Engineer: How does a binder cover exposed hydrophobic side chains when charged residues surround them? That is the problem at this largely helical site on a DUF1127 domain-containing protein from Paracoccaceae.

The target is: MAYVIHNTSAGGEGFVARMRDRWSRYKTYRRTYAELSNLSSRDLADLGISRNMISRLAREAADGK

The starting minibinder, of 87 residues, is: MSKKEKKLKRLLRIAFDFFLKAARKGEKKLRREPNKAFKADNLEDLAEKVKFFKKEFDNSEPRFRNKELTHLVKKILKKIIRLAKEN

Analyst: The binder meets the site with helices 1 and 4. Each trial edits the best binder so far, the baseline, and is compared with it. All structures and outcomes here are predictions, untested by experiment.

Engineer: Would I14W be preferred over the baseline for engaging the target?

Analyst: No, the baseline is predicted to bind far better. Ile14, on binder helix 1, rests against the target's Glu35, Leu36 and Leu39. With tryptophan, no reliable binding arrangement emerges, perhaps because the large ring cannot fit that space.

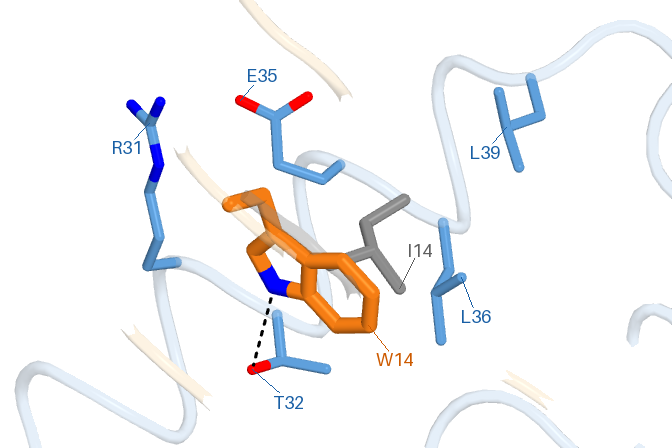
I14W, with the old side chain gray, the new one orange, and target residues including Glu35, Leu36 and Leu39 blue. Each close-up shows one of several predicted models, with close polar atoms joined by dashes; the text counts only contacts that most of the models share.

Engineer: Characterise the binding outcome of A15P.

Analyst: Predicted binding is impaired. The binder's Ala15 has no stable target contact, yet the variant's placement becomes uncertain. Proline lacks a backbone amide hydrogen and probably distorts helix 1.

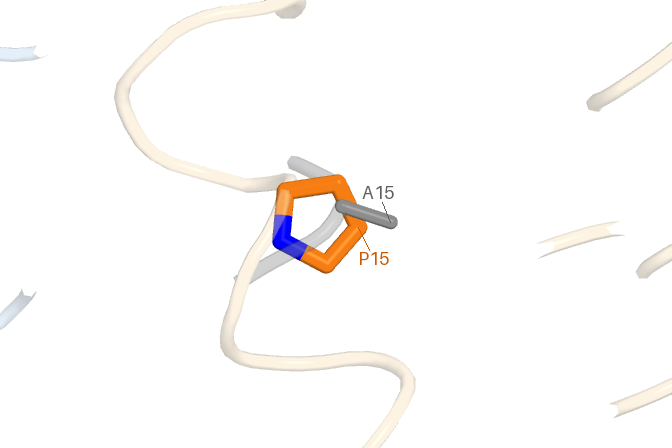
A15P, with no target residue near enough to show.

Engineer: Is it correct to say that L43I with D58E outperforms the baseline?

Analyst: No, predicted performance is on par, so the baseline stays. Neither helix 3 position steadily touches the target before or after these conservative edits. The binder's Ile14 and Phe18 lose contact with target Leu39 and Thr32, respectively, at no evident cost.

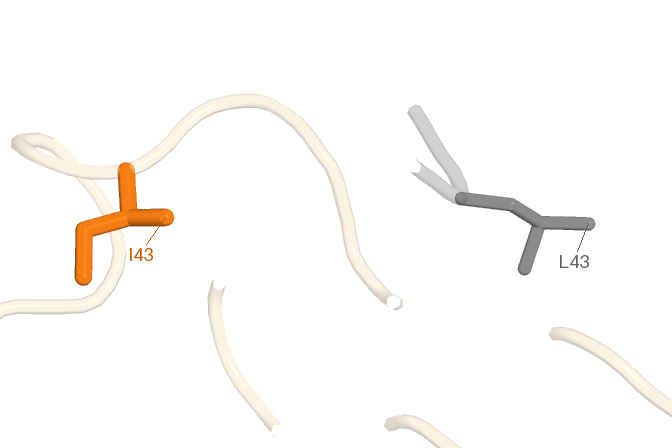
L43I, with the old binder overlaid on the new pose and no target residue nearby.

Engineer: Does L72S make this binder stickier?

Analyst: No, it is predicted to be far less sticky. Leu72, on binder helix 4, lies against the target's Ile49 and Leu57. Small, polar serine probably cannot replace that hydrophobic packing, and the variant has no dependable pose.

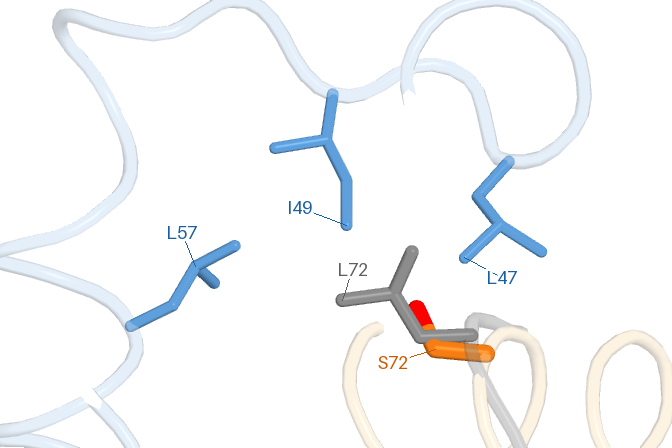
L72S overlaid on the earlier pose, beside target Leu47, Ile49 and Leu57.

Engineer: Is binding preserved, improved or reduced following R63L with L72M?

Analyst: Reduced, in the prediction, and the docking is uncertain. Arg63, on binder helix 3, has no consistent target contact. Flexible methionine may fit target Ile49 and Leu57 less well than leucine, but either edit could be responsible.

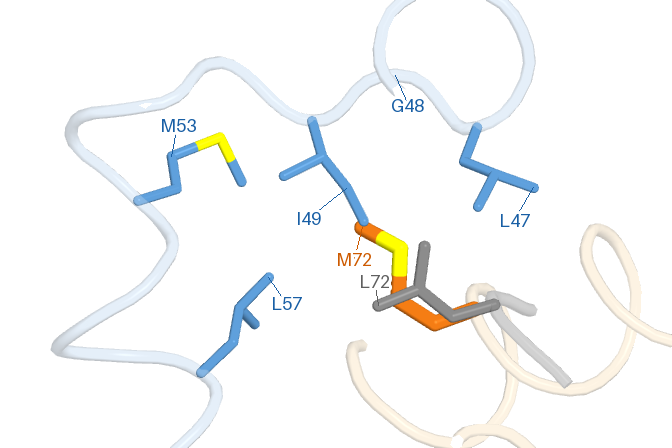
L72M, with target residues including Ile49, Met53 and Leu57.

Engineer: Would L20Q be preferred over the baseline?

Analyst: Yes, it is predicted to bind better and becomes the baseline. Leu20, on binder helix 1, has no lasting target contact, whereas glutamine grazes the target's terminal Gly64 and Lys65. Binder Phe18 also loses contact with target Thr32. A polar amide may suit this edge, though such light contacts hardly explain the gain.

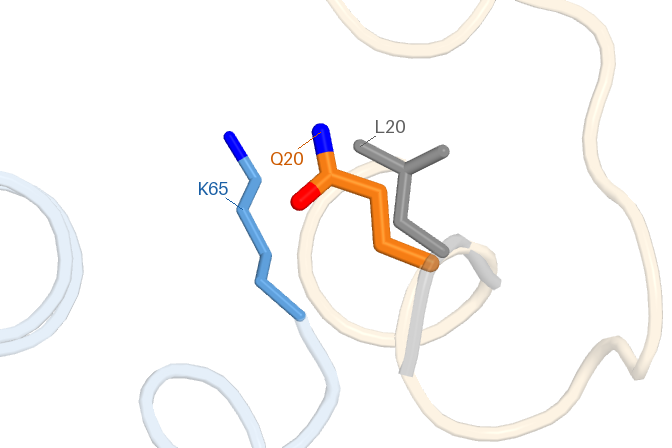
L20Q beside target Lys65.

Engineer: How would you characterise binding after I14G?

Analyst: Severely impaired, by prediction, with no trustworthy pose. Glycine removes the side chain that meets target Glu35, Leu36 and Leu39, and may loosen the helix. Taken with tryptophan, this suggests the position needs a hydrophobic group of moderate size.

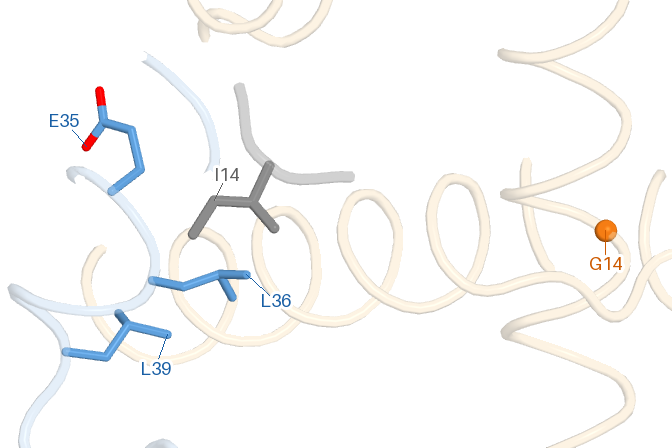
I14G overlaid on the earlier pose, with target Glu35, Leu36 and Leu39.

Engineer: Is it correct that F18W outperforms the baseline?

Analyst: No, it is predicted to underperform. Either ring on helix 1 reaches target Leu36, Leu57 and Ala61. With tryptophan, however, binder Arg10 and Ile14 lose target Leu39, and binder Arg13 approaches the likewise positive target Arg31. The larger ring may shift the helix.

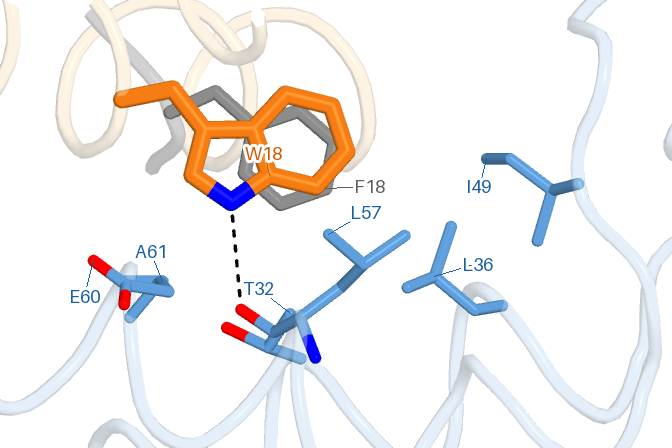
F18W, with target residues including Leu36, Leu57 and Ala61.

Engineer: Do D17W and I76D together make the binder stickier?

Analyst: No, it is modelled as far less sticky, and cannot be placed reliably. In the baseline, binder Asp17 forms a salt bridge with target Arg31 and a hydrogen bond with target Thr32, while binder Ile76 touches target Leu47. Burying a charge against that leucine is plausibly costly, though tryptophan may contribute.

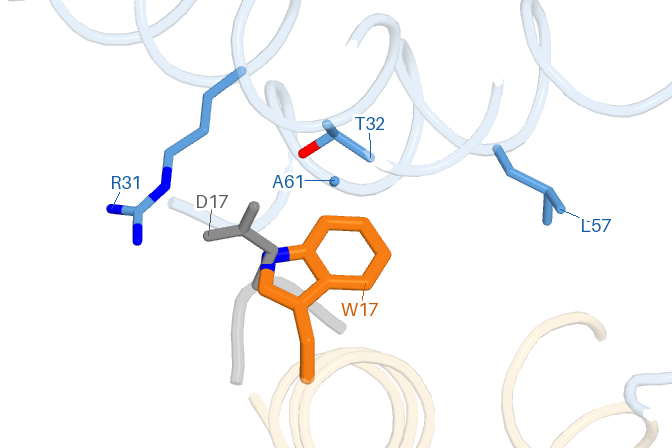
D17W, with target Arg31, Thr32, Leu57 and Ala61.

Engineer: Is binding preserved, improved or reduced following E68D with K79I?

Analyst: Predicted binding is greatly reduced. On binder helix 4, Glu68 pairs with target Arg56, a link the shorter aspartate loses. Binder Lys79 forms salt bridges with target Asp43 and Asp46, whereas isoleucine merely rests against target Asp46 and Leu47. Lost charge pairing is a likely cause, with each edit's share unknown.

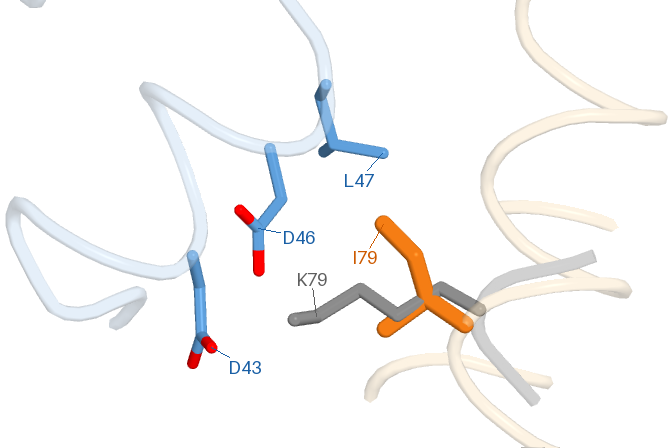
K79I, with target Asp43, Asp46 and Leu47.

Engineer: Would D17F with K21A be preferred for engaging the target?

Analyst: Yes, this variant is predicted to bind far better, and both edits join L20Q in the baseline. On binder helix 1, Phe17 trades aspartate's polar bonds for packing against target Arg31 and Thr32. Binder Lys21 only skims the target's last helix, whereas Ala21 settles against its Ala61 and Gly64. A closer fit may explain the gain, but neither edit can be credited alone.

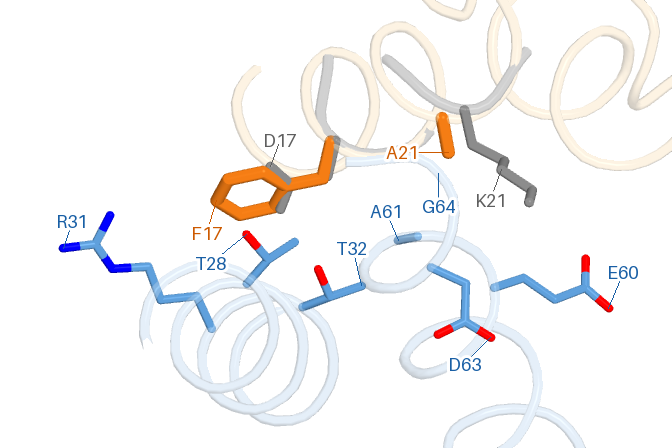
D17F and K21A, with target residues including Arg31, Thr32, Ala61 and Gly64.

Engineer: Characterise the outcome of E27L with V73I.

Analyst: Computed binding is impaired. Neither loop position 27 nor helix 4 position 73 holds a target contact, before or after. Elsewhere, binder Leu11 and Phe18 lose target Leu39 and Leu57, respectively, and binder Lys75 loses its hydrogen bond to the backbone of target Leu47. The effect seems indirect.

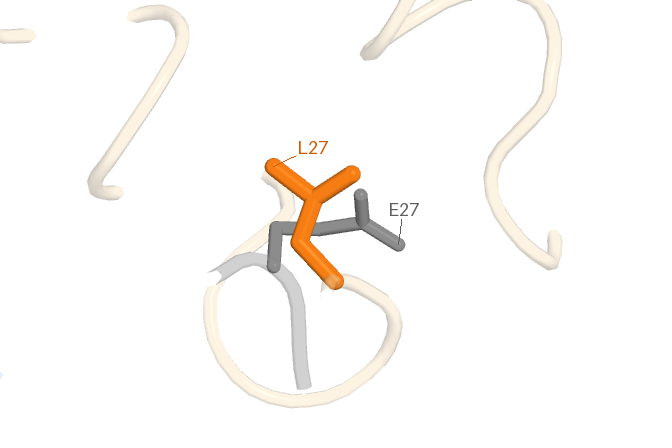
E27L, with the old binder overlaid on the new pose and no target residue nearby.

Engineer: Is it fair to say that K29E outperforms the baseline?

Analyst: No, it is expected to bind worse. Neither lysine nor glutamate in this binder loop steadily engages the target. Binder Asn66 gains contact with target Lys65, but the contacts do not explain the decline.

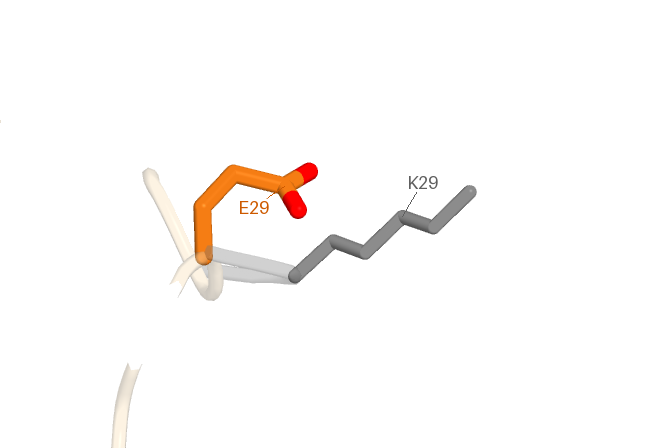
K29E, with no target residue close enough to draw.

Engineer: Do Q20M and L72R make the binder stickier?

Analyst: No, far less sticky in the prediction. Methionine gives up glutamine's light touch on target Gly64. Binder Arg72 keeps target Ile49 and hydrogen-bonds to the target backbone at Leu47 and Gly48, but loses target Leu57. Those bonds may not repay putting a charge in a hydrophobic patch, although the edits are not separated.

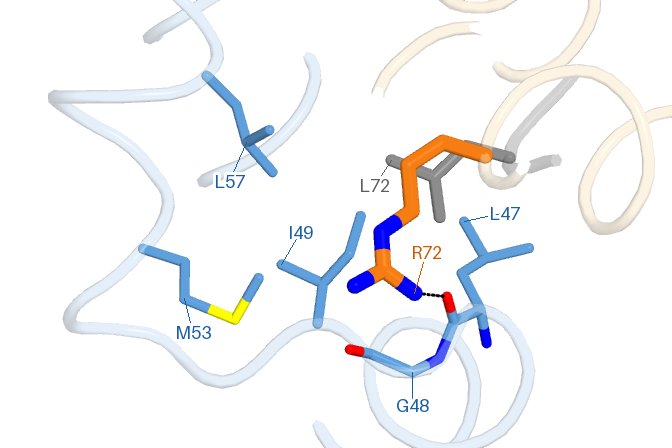
L72R, with target residues including Leu47, Gly48, Ile49 and Leu57.

Engineer: Is binding preserved, improved or reduced after L30V with I76M?

Analyst: Modelled binding is reduced. Binder loop position 30 has no regular target contact either way, and methionine touches target Leu47 just as isoleucine does. The contacts leave this loss unexplained.

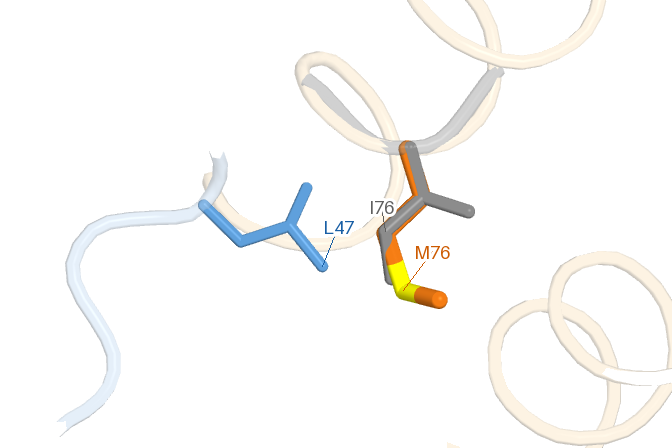
I76M beside target Leu47.

Engineer: Would R10P with Q20H be preferred over the baseline?

Analyst: No, the baseline is predicted to bind far better. Binder Arg10 lies along target Glu35, Asn38 and Leu39, forming a salt bridge with the glutamate. Proline only brushes that glutamate and may disrupt helix 1. Histidine loses the faint contact with target Gly64 and could also contribute.

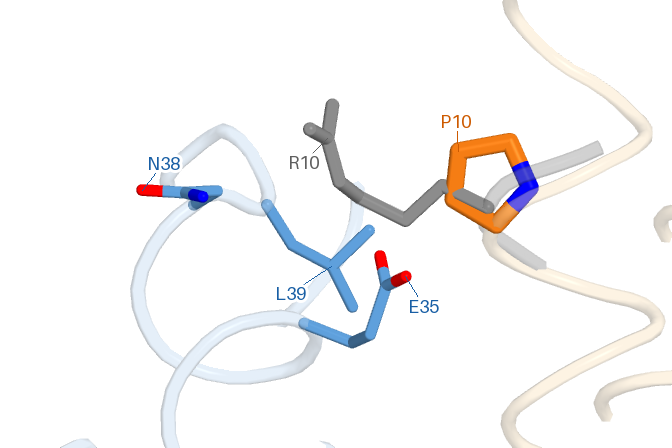
R10P, with target Glu35, Asn38 and Leu39.

Engineer: Characterise the binding outcome of F17Q.

Analyst: Predicted binding is essentially unchanged, so the baseline keeps Phe17. Its packing against target Arg31 and Thr32 gives way to glancing contacts with these and target Thr28 and Ala61. The aromatic ring therefore seems dispensable, and the earlier gain may owe more to binder Ala21 or to removing aspartate.

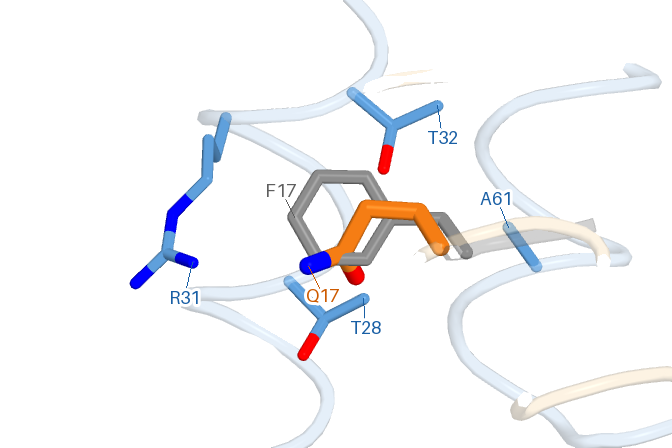
F17Q, with target Thr28, Arg31, Thr32 and Ala61.

Engineer: Is it correct that F17D with N66Y outperforms the baseline?

Analyst: No, it is predicted to underperform. Binder Asp17 regains its bonds to target Arg31 and Thr32, but binder Arg13 loses its salt bridge to target Glu35. At binder loop position 66, tyrosine swaps asparagine's hydrogen bond to target Glu60 for a slight touch on target Gly64. Either edit could account for the drop.

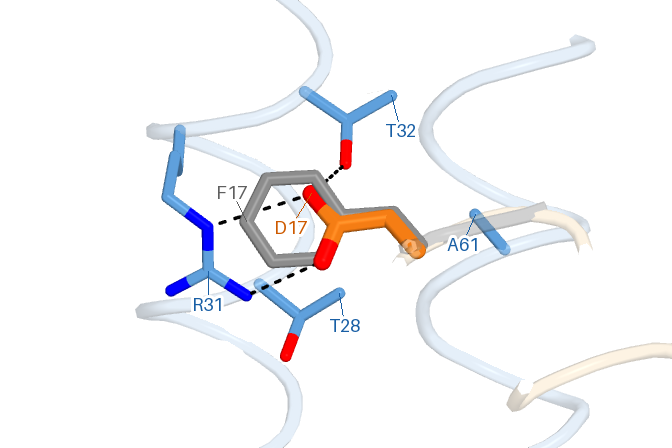
F17D, with target Thr28, Arg31, Thr32 and Ala61.

Engineer: Which design is best overall?

Analyst: The one carrying D17F, L20Q and K21A, which is predicted to bind far better than the start and has a confidently modelled interface.

Its sequence is: MSKKEKKLKRLLRIAFFFFQAAARKGEKKLRREPNKAFKADNLEDLAEKVKFFKKEFDNSEPRFRNKELTHLVKKILKKIIRLAKEN

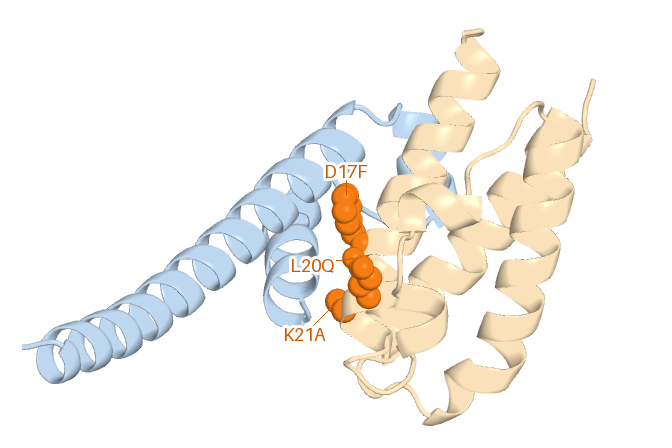
The final complex, with the target pale blue, the binder pale orange, and the side chains from D17F, L20Q and K21A as orange spheres.

Engineer: What does this target want from a binder?

Analyst: The predictions favor a closely fitted hydrophobic centre. Binder Ile14 and Phe18 cover target Leu36, Leu39 and Leu57, while binder Leu72 and Ile76 cover target Leu47, Ile49 and Leu57. Around them, complementary charges appear useful: binder Arg10 and Arg13 facing target Glu35, binder Glu68 facing target Arg56, and binder Lys79 facing target Asp43 and Asp46.

Along binder helix 1, the predictions favor glutamine at 20, and a small alanine at 21 together with phenylalanine or glutamine at 17. They disfavor proline in that helix, tryptophan at 14 or 18, glycine at 14 and serine at 72. Paired edits also suggest avoiding charges at 72 and 76, and keeping the salt bridges of helix 4.